Designing a minibinder for an actinomycete glutamine amidotransferase domain-containing protein

Target sequence: MSEADFRGRFLQVALRDGDEVADAEYDDFLRATGLAPGDLVHHPITAPADGLPDLGDYAGVFVGGSPFNITDLEHPPLQRHVHALLRRIAAHPTPALMLCYGSSWAAFAAGGRVDCAHGEPAGVTEVRPTAAAAADPVFGGLPESFTGLTGHKEGVAELPPSATLLATGPRCAVQAYRANATTWVTQFHPELDAEGILRRMAFYEDAGYFAPEEVAEIAARVRAADLGPSGRIVPAFVAHCLRRAGGPA

Starting binder, 93 residues: GEEEREEILRQIRDAMRDIIDERGRAAFLSFLDEFFYENGEEFDIDNEEPYEDEEFVEEFAEHLEIFAFMQDPELREKVEKLKELLERLLEIR

This is the structural model for those sequences.
């Protein structure tokens, strides 16, 4: 078996602070992708010494959420290191799907603007694909409106001209976009199901995403939500990556 | 010689200032801060010492290409101009 046989292998870059939440995130991606653990490589970035493997060895890259904020007045050393790595991912021919923080970072890095005016508490949100989404290989089959799972303090206030808006929402104007030809980003979390967001929330009880007394109500809402359309996004990205990896000579 | 080198370094500073004064200022400043940090330096537009290291200049030009990839055409053009100046700096040795 060759190390160079990377067809069907994916990289999950984890930006989480702590092994338990990073492992929980990896488990969410395993469920959402349907991939075996041997086909989804977990790659935590926890220190400035942590780099990227050769991205050309992978069919696609996932970048999970993080504790970082673009809107913080200063970006600490680890955050600066992470931005350098994300820049290499976004510029690489290997397709990437970046969630939550990556949505803020990608817009900021391309000259857009991020602020805190469009934050969403943990829970459900409405996601509305744009006309441009119809032609998109990942977003093209989604209904005009669907329920996503969210929880974020900052959001994209102004997309850069280089980006293509793929989805909007009434509470957060930029829910998804193409940062460039190879990079998809979402503000919401297509990798989570109802139990996934509830587990994620347990790691962030005092972080300002929800009030503790709201947990039972949030749980009821996310468990009642139809997350089917949202749950198609990650598999659609995987299928796109596999078609591209097996593309014409 | 030394006169040509100093002129190129002046043009590099001016090209960076031109980008910093434009729409992409925050993104470019963040990129500079991140790149210089990754190379053991602290960004200072008036400090020419890092440009004495050919490896640093090569890395900077390479990473400017990565940065430019994400930008709109107007900003990309300015970043490409800066990259060309770094390449000229390498050529005069």

All structures and binding effects described here are predicted by computation, and none has been measured.

1. Would the binder bind better or worse after A27→R + D33→N? Far worse, the prediction says. Both positions lie in the binder's second helix, where A27 rests against target A109 and D33 forms a salt bridge with target R80. The variant has no reliable docked position. Arginine may crowd a close fit, and asparagine gives up a charge, but either could be responsible. The starting design remains the current lead.

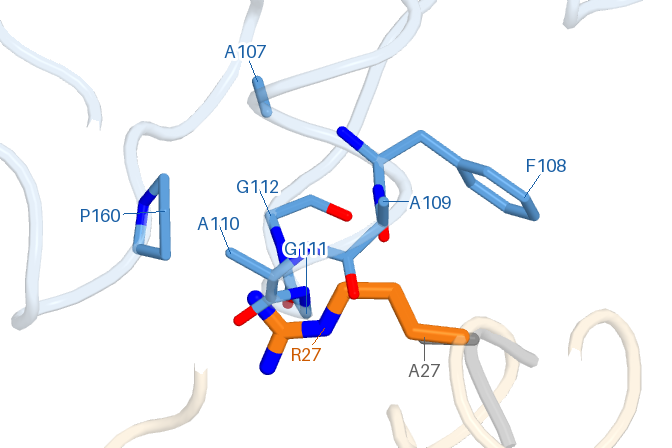
A27→R laid onto the earlier design's pose near target F108, A109 and A110, with the old side chain gray, the new one orange and target residues blue. The close-ups each come from a single predicted structure, whose polar contacts are dashed; the text goes by what most predictions agree on, which may be fewer bonds.

2. Does E34→Y + E62→D leave predicted binding unchanged? No, it falls sharply, and no convincing complex emerges. Binder E34, in the second helix, lies against target R80 and H83, hydrogen-bonds to H83 and forms a salt bridge with R87. Binder E62, in the fourth helix, has no lasting contact. Suspicion therefore falls on the bulky, uncharged tyrosine.

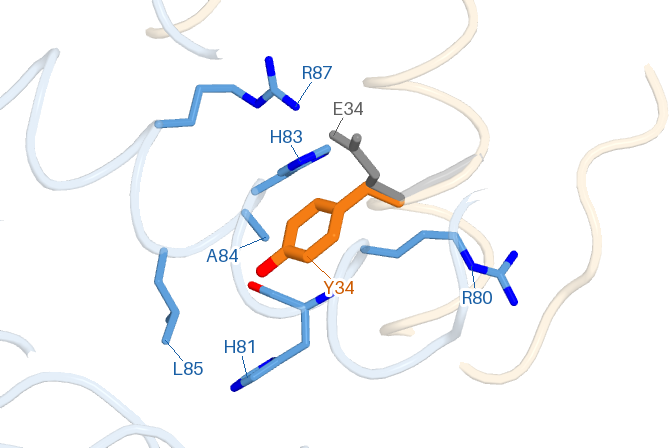
E34→Y laid onto the earlier design's pose near target R80, H83 and R87.

3. Is D33→N + F69→L a gain, a loss or neutral? A predicted loss. Without its charge, binder residue 33 only grazes target R80. In the binder's fourth helix, F69 sits against target A91 and N180, whereas leucine finds no steady partner. Both sites loosen, so their shares of the loss cannot be separated.

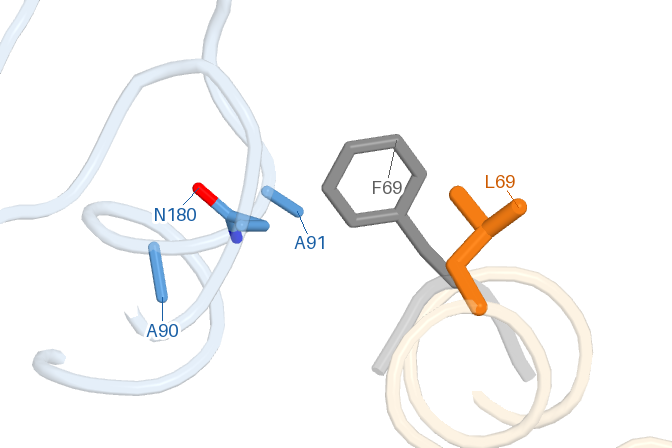
F69→L beside target A90, A91 and N180.

4. What verdict describes the effect of A27→V + E38→R? Decline, and a large one by prediction. The variant cannot be placed with confidence. Branched valine may fit poorly where alanine meets target A109. Arginine reverses the charge of E38, a second-helix binder residue that touches and hydrogen-bonds to target H81, and it would approach a surface already rich in arginines.

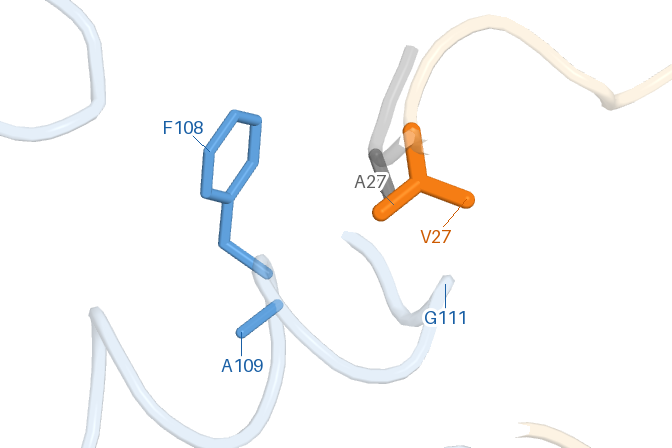
A27→V near target F108, A109 and G111.

5. In which direction, if any, does H63→E + I66→N move binding? Upward: predicted binding improves. Both positions are in the binder's fourth helix. H63 has no regular contact, while glutamate just reaches target R87 and R88. Isoleucine at 66 lies against those same arginines, and asparagine meets R87 and A91 instead. An acid and a polar amide plausibly suit this positive patch. The variant becomes the current lead.

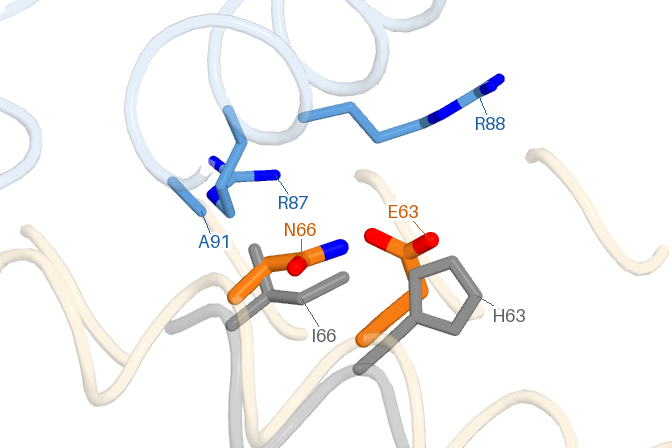
H63→E + I66→N beside target R87, R88 and A91.

6. Would the binder fare better or worse with Y37→K + F69→E? Much worse, in the model. Binder Y37, in the second helix, covers target P77 and R80; lysine keeps only R80, bringing like charges together. Binder F69 in the current lead touches target A90, A91 and N180, but glutamate keeps only A91.

Elsewhere, binder A26 leaves target F108 and binder D33 loses its salt bridge to R80. Binder E63 gains a salt bridge to target R87 and binder N66 reaches R88, evidently without making up the loss.

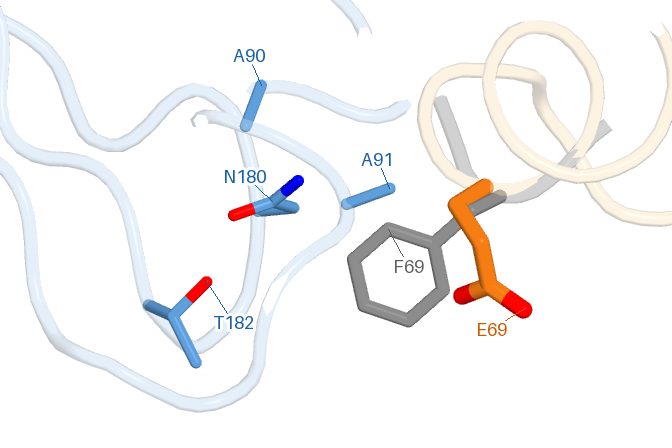
F69→E near target A90, A91 and N180.

7. Does N66→D + F69→K leave binding as it is? No, it is predicted to go down. Aspartate at binder position 66 keeps target A91 but loses R87, although its charge might seem a good match. Lysine at 69 gives up target A90 and N180 and only brushes A91. Binder E38 picks up target A84, but the current lead stands. Opposite charges, it seems, do not guarantee a contact.

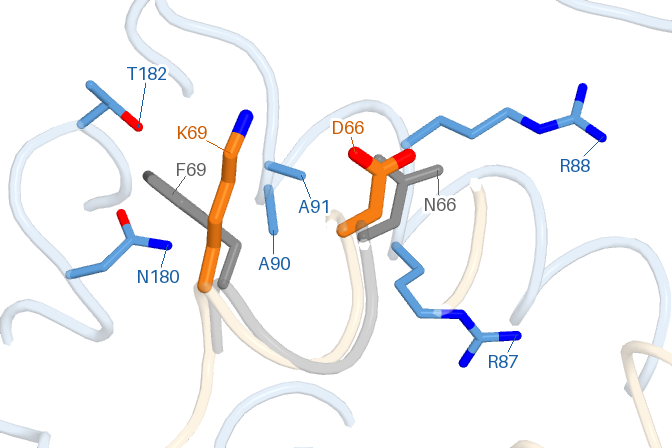
N66→D + F69→K near target R87, A90, A91 and N180.

8. Does E38→A + E63→M count as gain, loss or neutral? A large predicted loss, with no dependable binding arrangement. Alanine cannot make the side-chain hydrogen bond from binder E38 to target H81, and methionine removes the negative charge near target R87 and R88. Stripping acids from a binder that faces a basic surface is a likely cause, though neither replacement is tested alone.

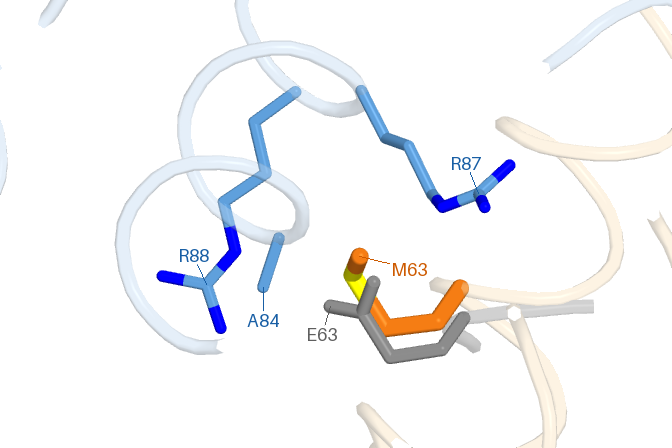
E63→M near target A84, R87 and R88.

9. What follows from E34→D + D72→P? Decline, predicted to be steep. Aspartate keeps the charge of binder E34 but is one carbon shorter. It forms a salt bridge with target R80 and lets go of H83 and R87. Proline, in the loop after the binder's fourth helix, touches target P161 just as D72 does.

Binder D33 adds a backbone hydrogen bond with target R80 and binder N66 meets R88, while binder A26 loses target F108. Shorter reach at 34 is the visible suspect, but proline may also strain the loop.

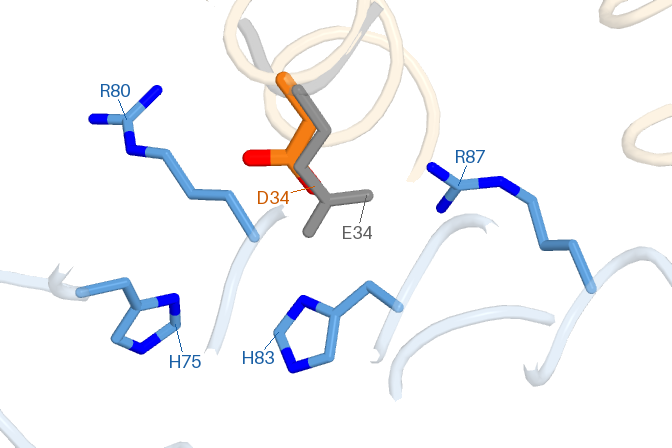
E34→D among target R80, H83 and R87.

10. Which way, if at all, does binding go with E34→Y + Y37→N? Downward: modelled binding deteriorates greatly, and the binder's placement becomes uncertain. Tyrosine again removes the acid that links target H83 and R87, while asparagine withdraws the ring lying over target P77 and R80. Tyrosine at 34 has now fared badly with different partners, which points toward that position.

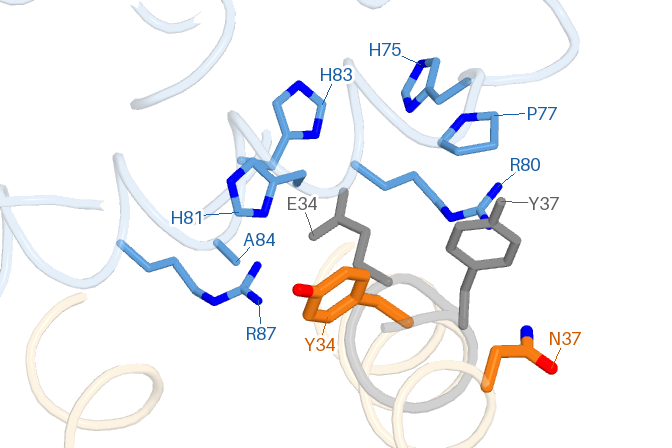
E34→Y + Y37→N near target P77, R80, H83 and R87.

11. Would the binder hold the target more tightly or more weakly after E34→M + F69→M? Far more weakly, apparently, as the prediction yields no trustworthy complex. Methionine has roughly the reach of binder E34 but cannot form its salt bridge to target R87, suggesting that length alone is not enough. The loss of the binder's ring against target A90, A91 and N180 may contribute too.

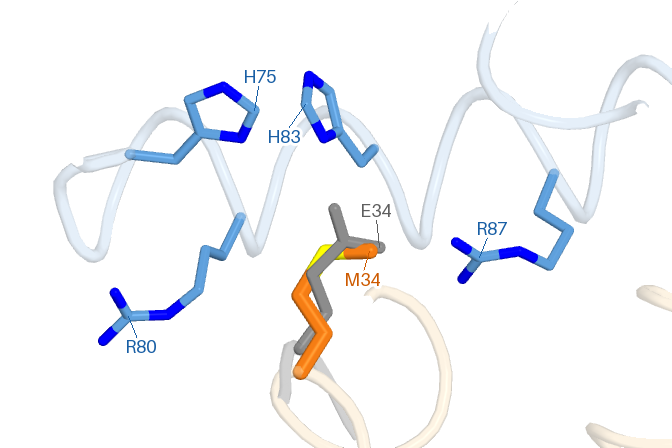
E34→M near target R80, H83 and R87.

12. Is binding unchanged by E34→D + N66→Q? No, computed binding drops. This time aspartate at binder position 34 holds target R80 and the hydrogen bond to H83, yet still misses R87. The longer glutamine at 66 keeps target A91 and trades R87 for R88. Binder E63 now forms a salt bridge with R87, and binder D33 a backbone hydrogen bond with R80, but these apparently do not compensate.

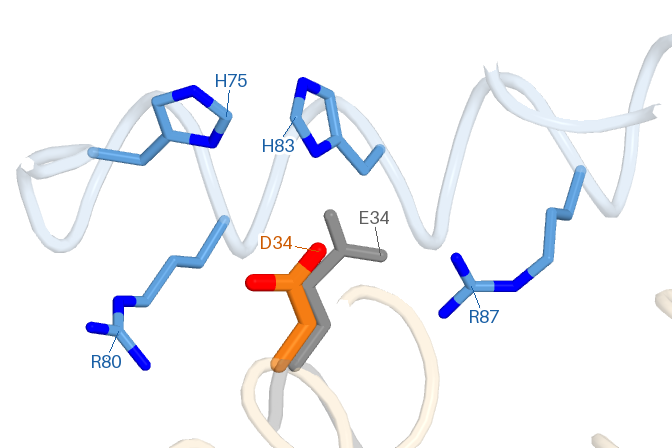
E34→D beside target R80, H83 and R87.

13. Should S30→M + F69→A be called a gain, a loss or neutral? A predicted gain. In the binder's second helix, S30 touches target F108, and the longer, nonpolar methionine covers both F108 and A109. Alanine at 69 keeps only target A91, while binder N66 adds R88.

The extra hydrophobic packing at 30 may drive the gain, or alanine may let the fourth helix settle more comfortably. Either way, the ring at 69 is dispensable in this combination. The variant becomes the current lead.

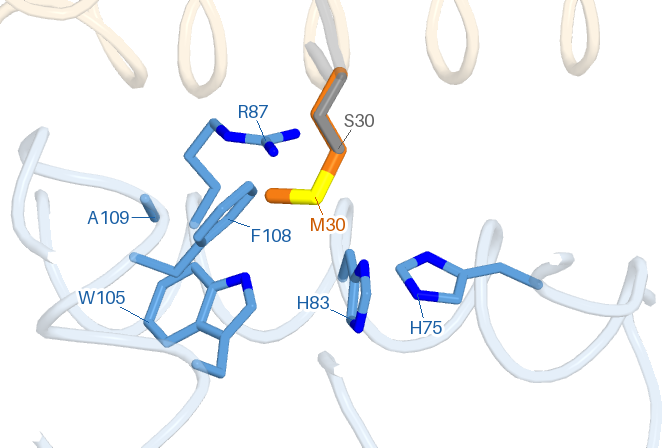
S30→M near target H83, W105, F108 and A109.

14. Which verdict sums up A27→G + F31→M? Improvement, according to the prediction. Glycine at binder position 27 only skims target F108 and A109. Methionine at 31, also in the second helix, lies against target R87 as phenylalanine does. Binder E63 gains a salt bridge to R87 and binder F67 now touches it too, although binder M70 loses target A109.

Less bulk may let the binder close around R87, which would fit the poor showing of larger residues at 27. Both replacements carry forward in the current lead.

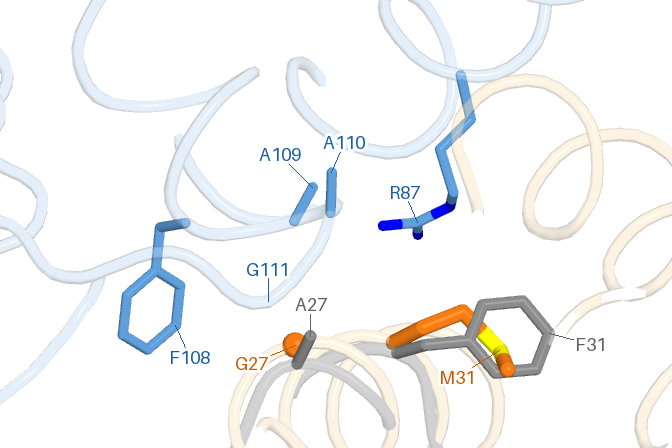
A27→G + F31→M near target R87, F108 and A109.

15. Does A26→Q + Y37→A push binding in either direction? No, predicted binding stays about level. Glutamine at 26, in the binder's second helix, touches target F108 just as alanine does. Alanine at 37 loses target P77 and hardly reaches R80, and the salt bridge from binder D33 to R80 disappears. The contacts do not explain why this costs so little. The current lead is kept.

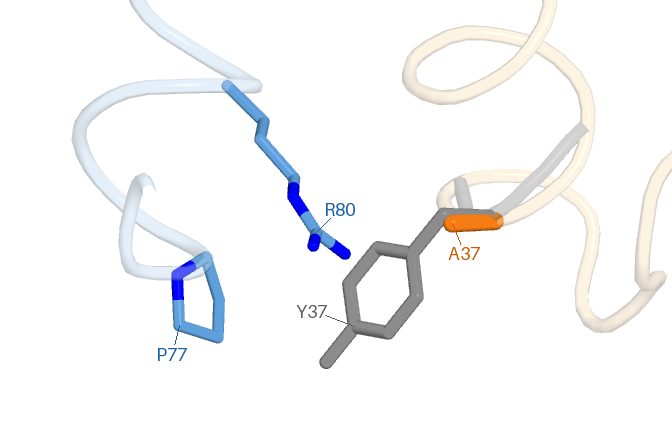
Y37→A beside target P77 and R80.

16. Would the binder do better or worse after A26→Q + E84→D? Neither, it is expected to bind similarly. Glutamine again maintains the contact with target F108, and binder position 84, in the fifth helix, has no stable target contact with either acid. Position 26 appears tolerant, and the current lead stays.

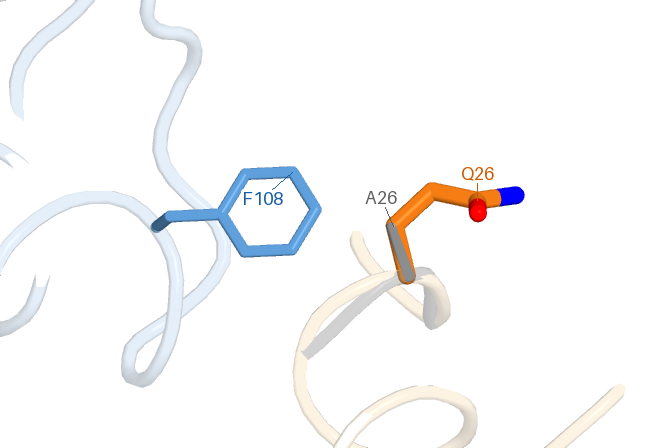
A26→Q beside target F108.

17. Does M31→E + E34→D leave binding where it is? No, the prediction drops a long way. Glutamate at binder position 31 keeps methionine's contact with target R87 and adds a salt bridge to it, a hydrogen bond to W105 and a contact with A109. Aspartate at 34 forms a salt bridge with target R80 and hydrogen-bonds to H83, but again loses R87.

Binder M30 shifts from target A109 to I70, binder D33 gains a backbone hydrogen bond with R80, and binder E63 rests against R87. The new bonds do not account for the outcome. Burying a charge at 31 may be costly, and aspartate at 34 accompanies a decline every time it appears.

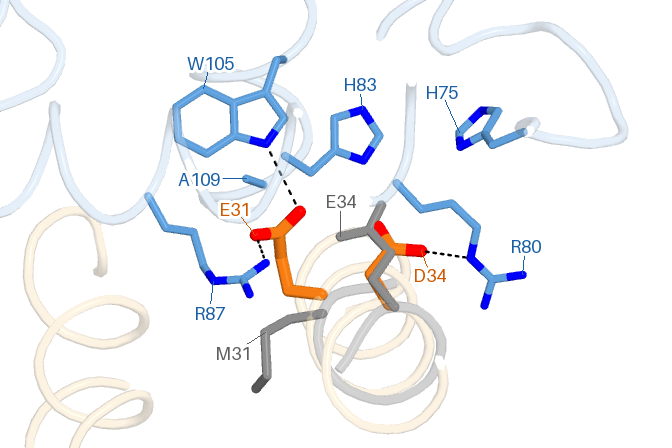
M31→E + E34→D among target R80, H83, R87, W105 and A109.

The best design overall is variant 14, which carries A27→G + S30→M + F31→M + H63→E + I66→N + F69→A. It is predicted to bind far better than the starting design, with a confidently modelled interface.

Final binder: GEEEREEILRQIRDAMRDIIDERGRAGFLMMLDEFFYENGEEFDIDNEEPYEDEEFVEEFAEELENFAAMQDPELREKVEKLKELLERLLEIR

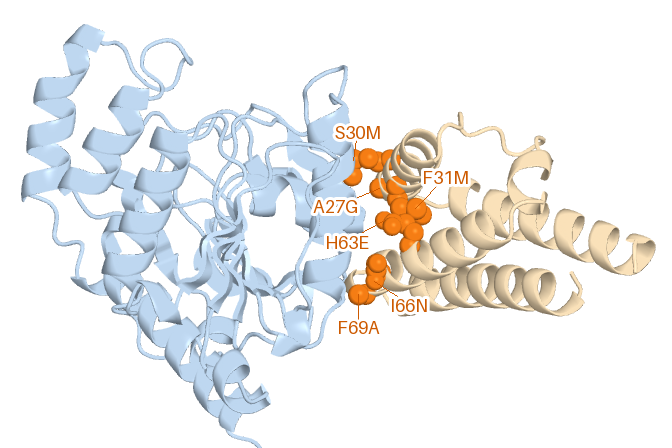
The whole final complex, with the target pale blue, the binder pale orange and side chains that differ from the start shown as orange spheres.

What does this target want from a binder? The predictions favor acids along its basic helix, above all around target R87. Glutamate at binder position 34 has the charge and reach to link target H83 and R87, and every variant replacing it does worse. Binder E63 also pairs with R87, while M31, N66 and F67 pack around it. Binder E38 hydrogen-bonds to target H81 and looks worth keeping. Binder D33 and Y37 engage target R80, although one variant gives up most of that with little change.

For the nonpolar patch, the predictions favor methionines. Binder M30 covers target H83, F108 and A109. Binder M70, never varied, contacts target A90, W105, A106 and A179, with a backbone hydrogen bond to S162, and neighboring Q71 hydrogen-bonds to the backbone of target A109. Small residues suit binder positions 27 and 69, where A69 touches target A91 and makes a backbone hydrogen bond with N180.

The predictions discourage added bulk at binder position 27, a charge at 31 or 69, a shorter or uncharged residue at 34, and positive side chains at 37 or 38. Because replacements come in pairs throughout, each single-position preference remains an inference.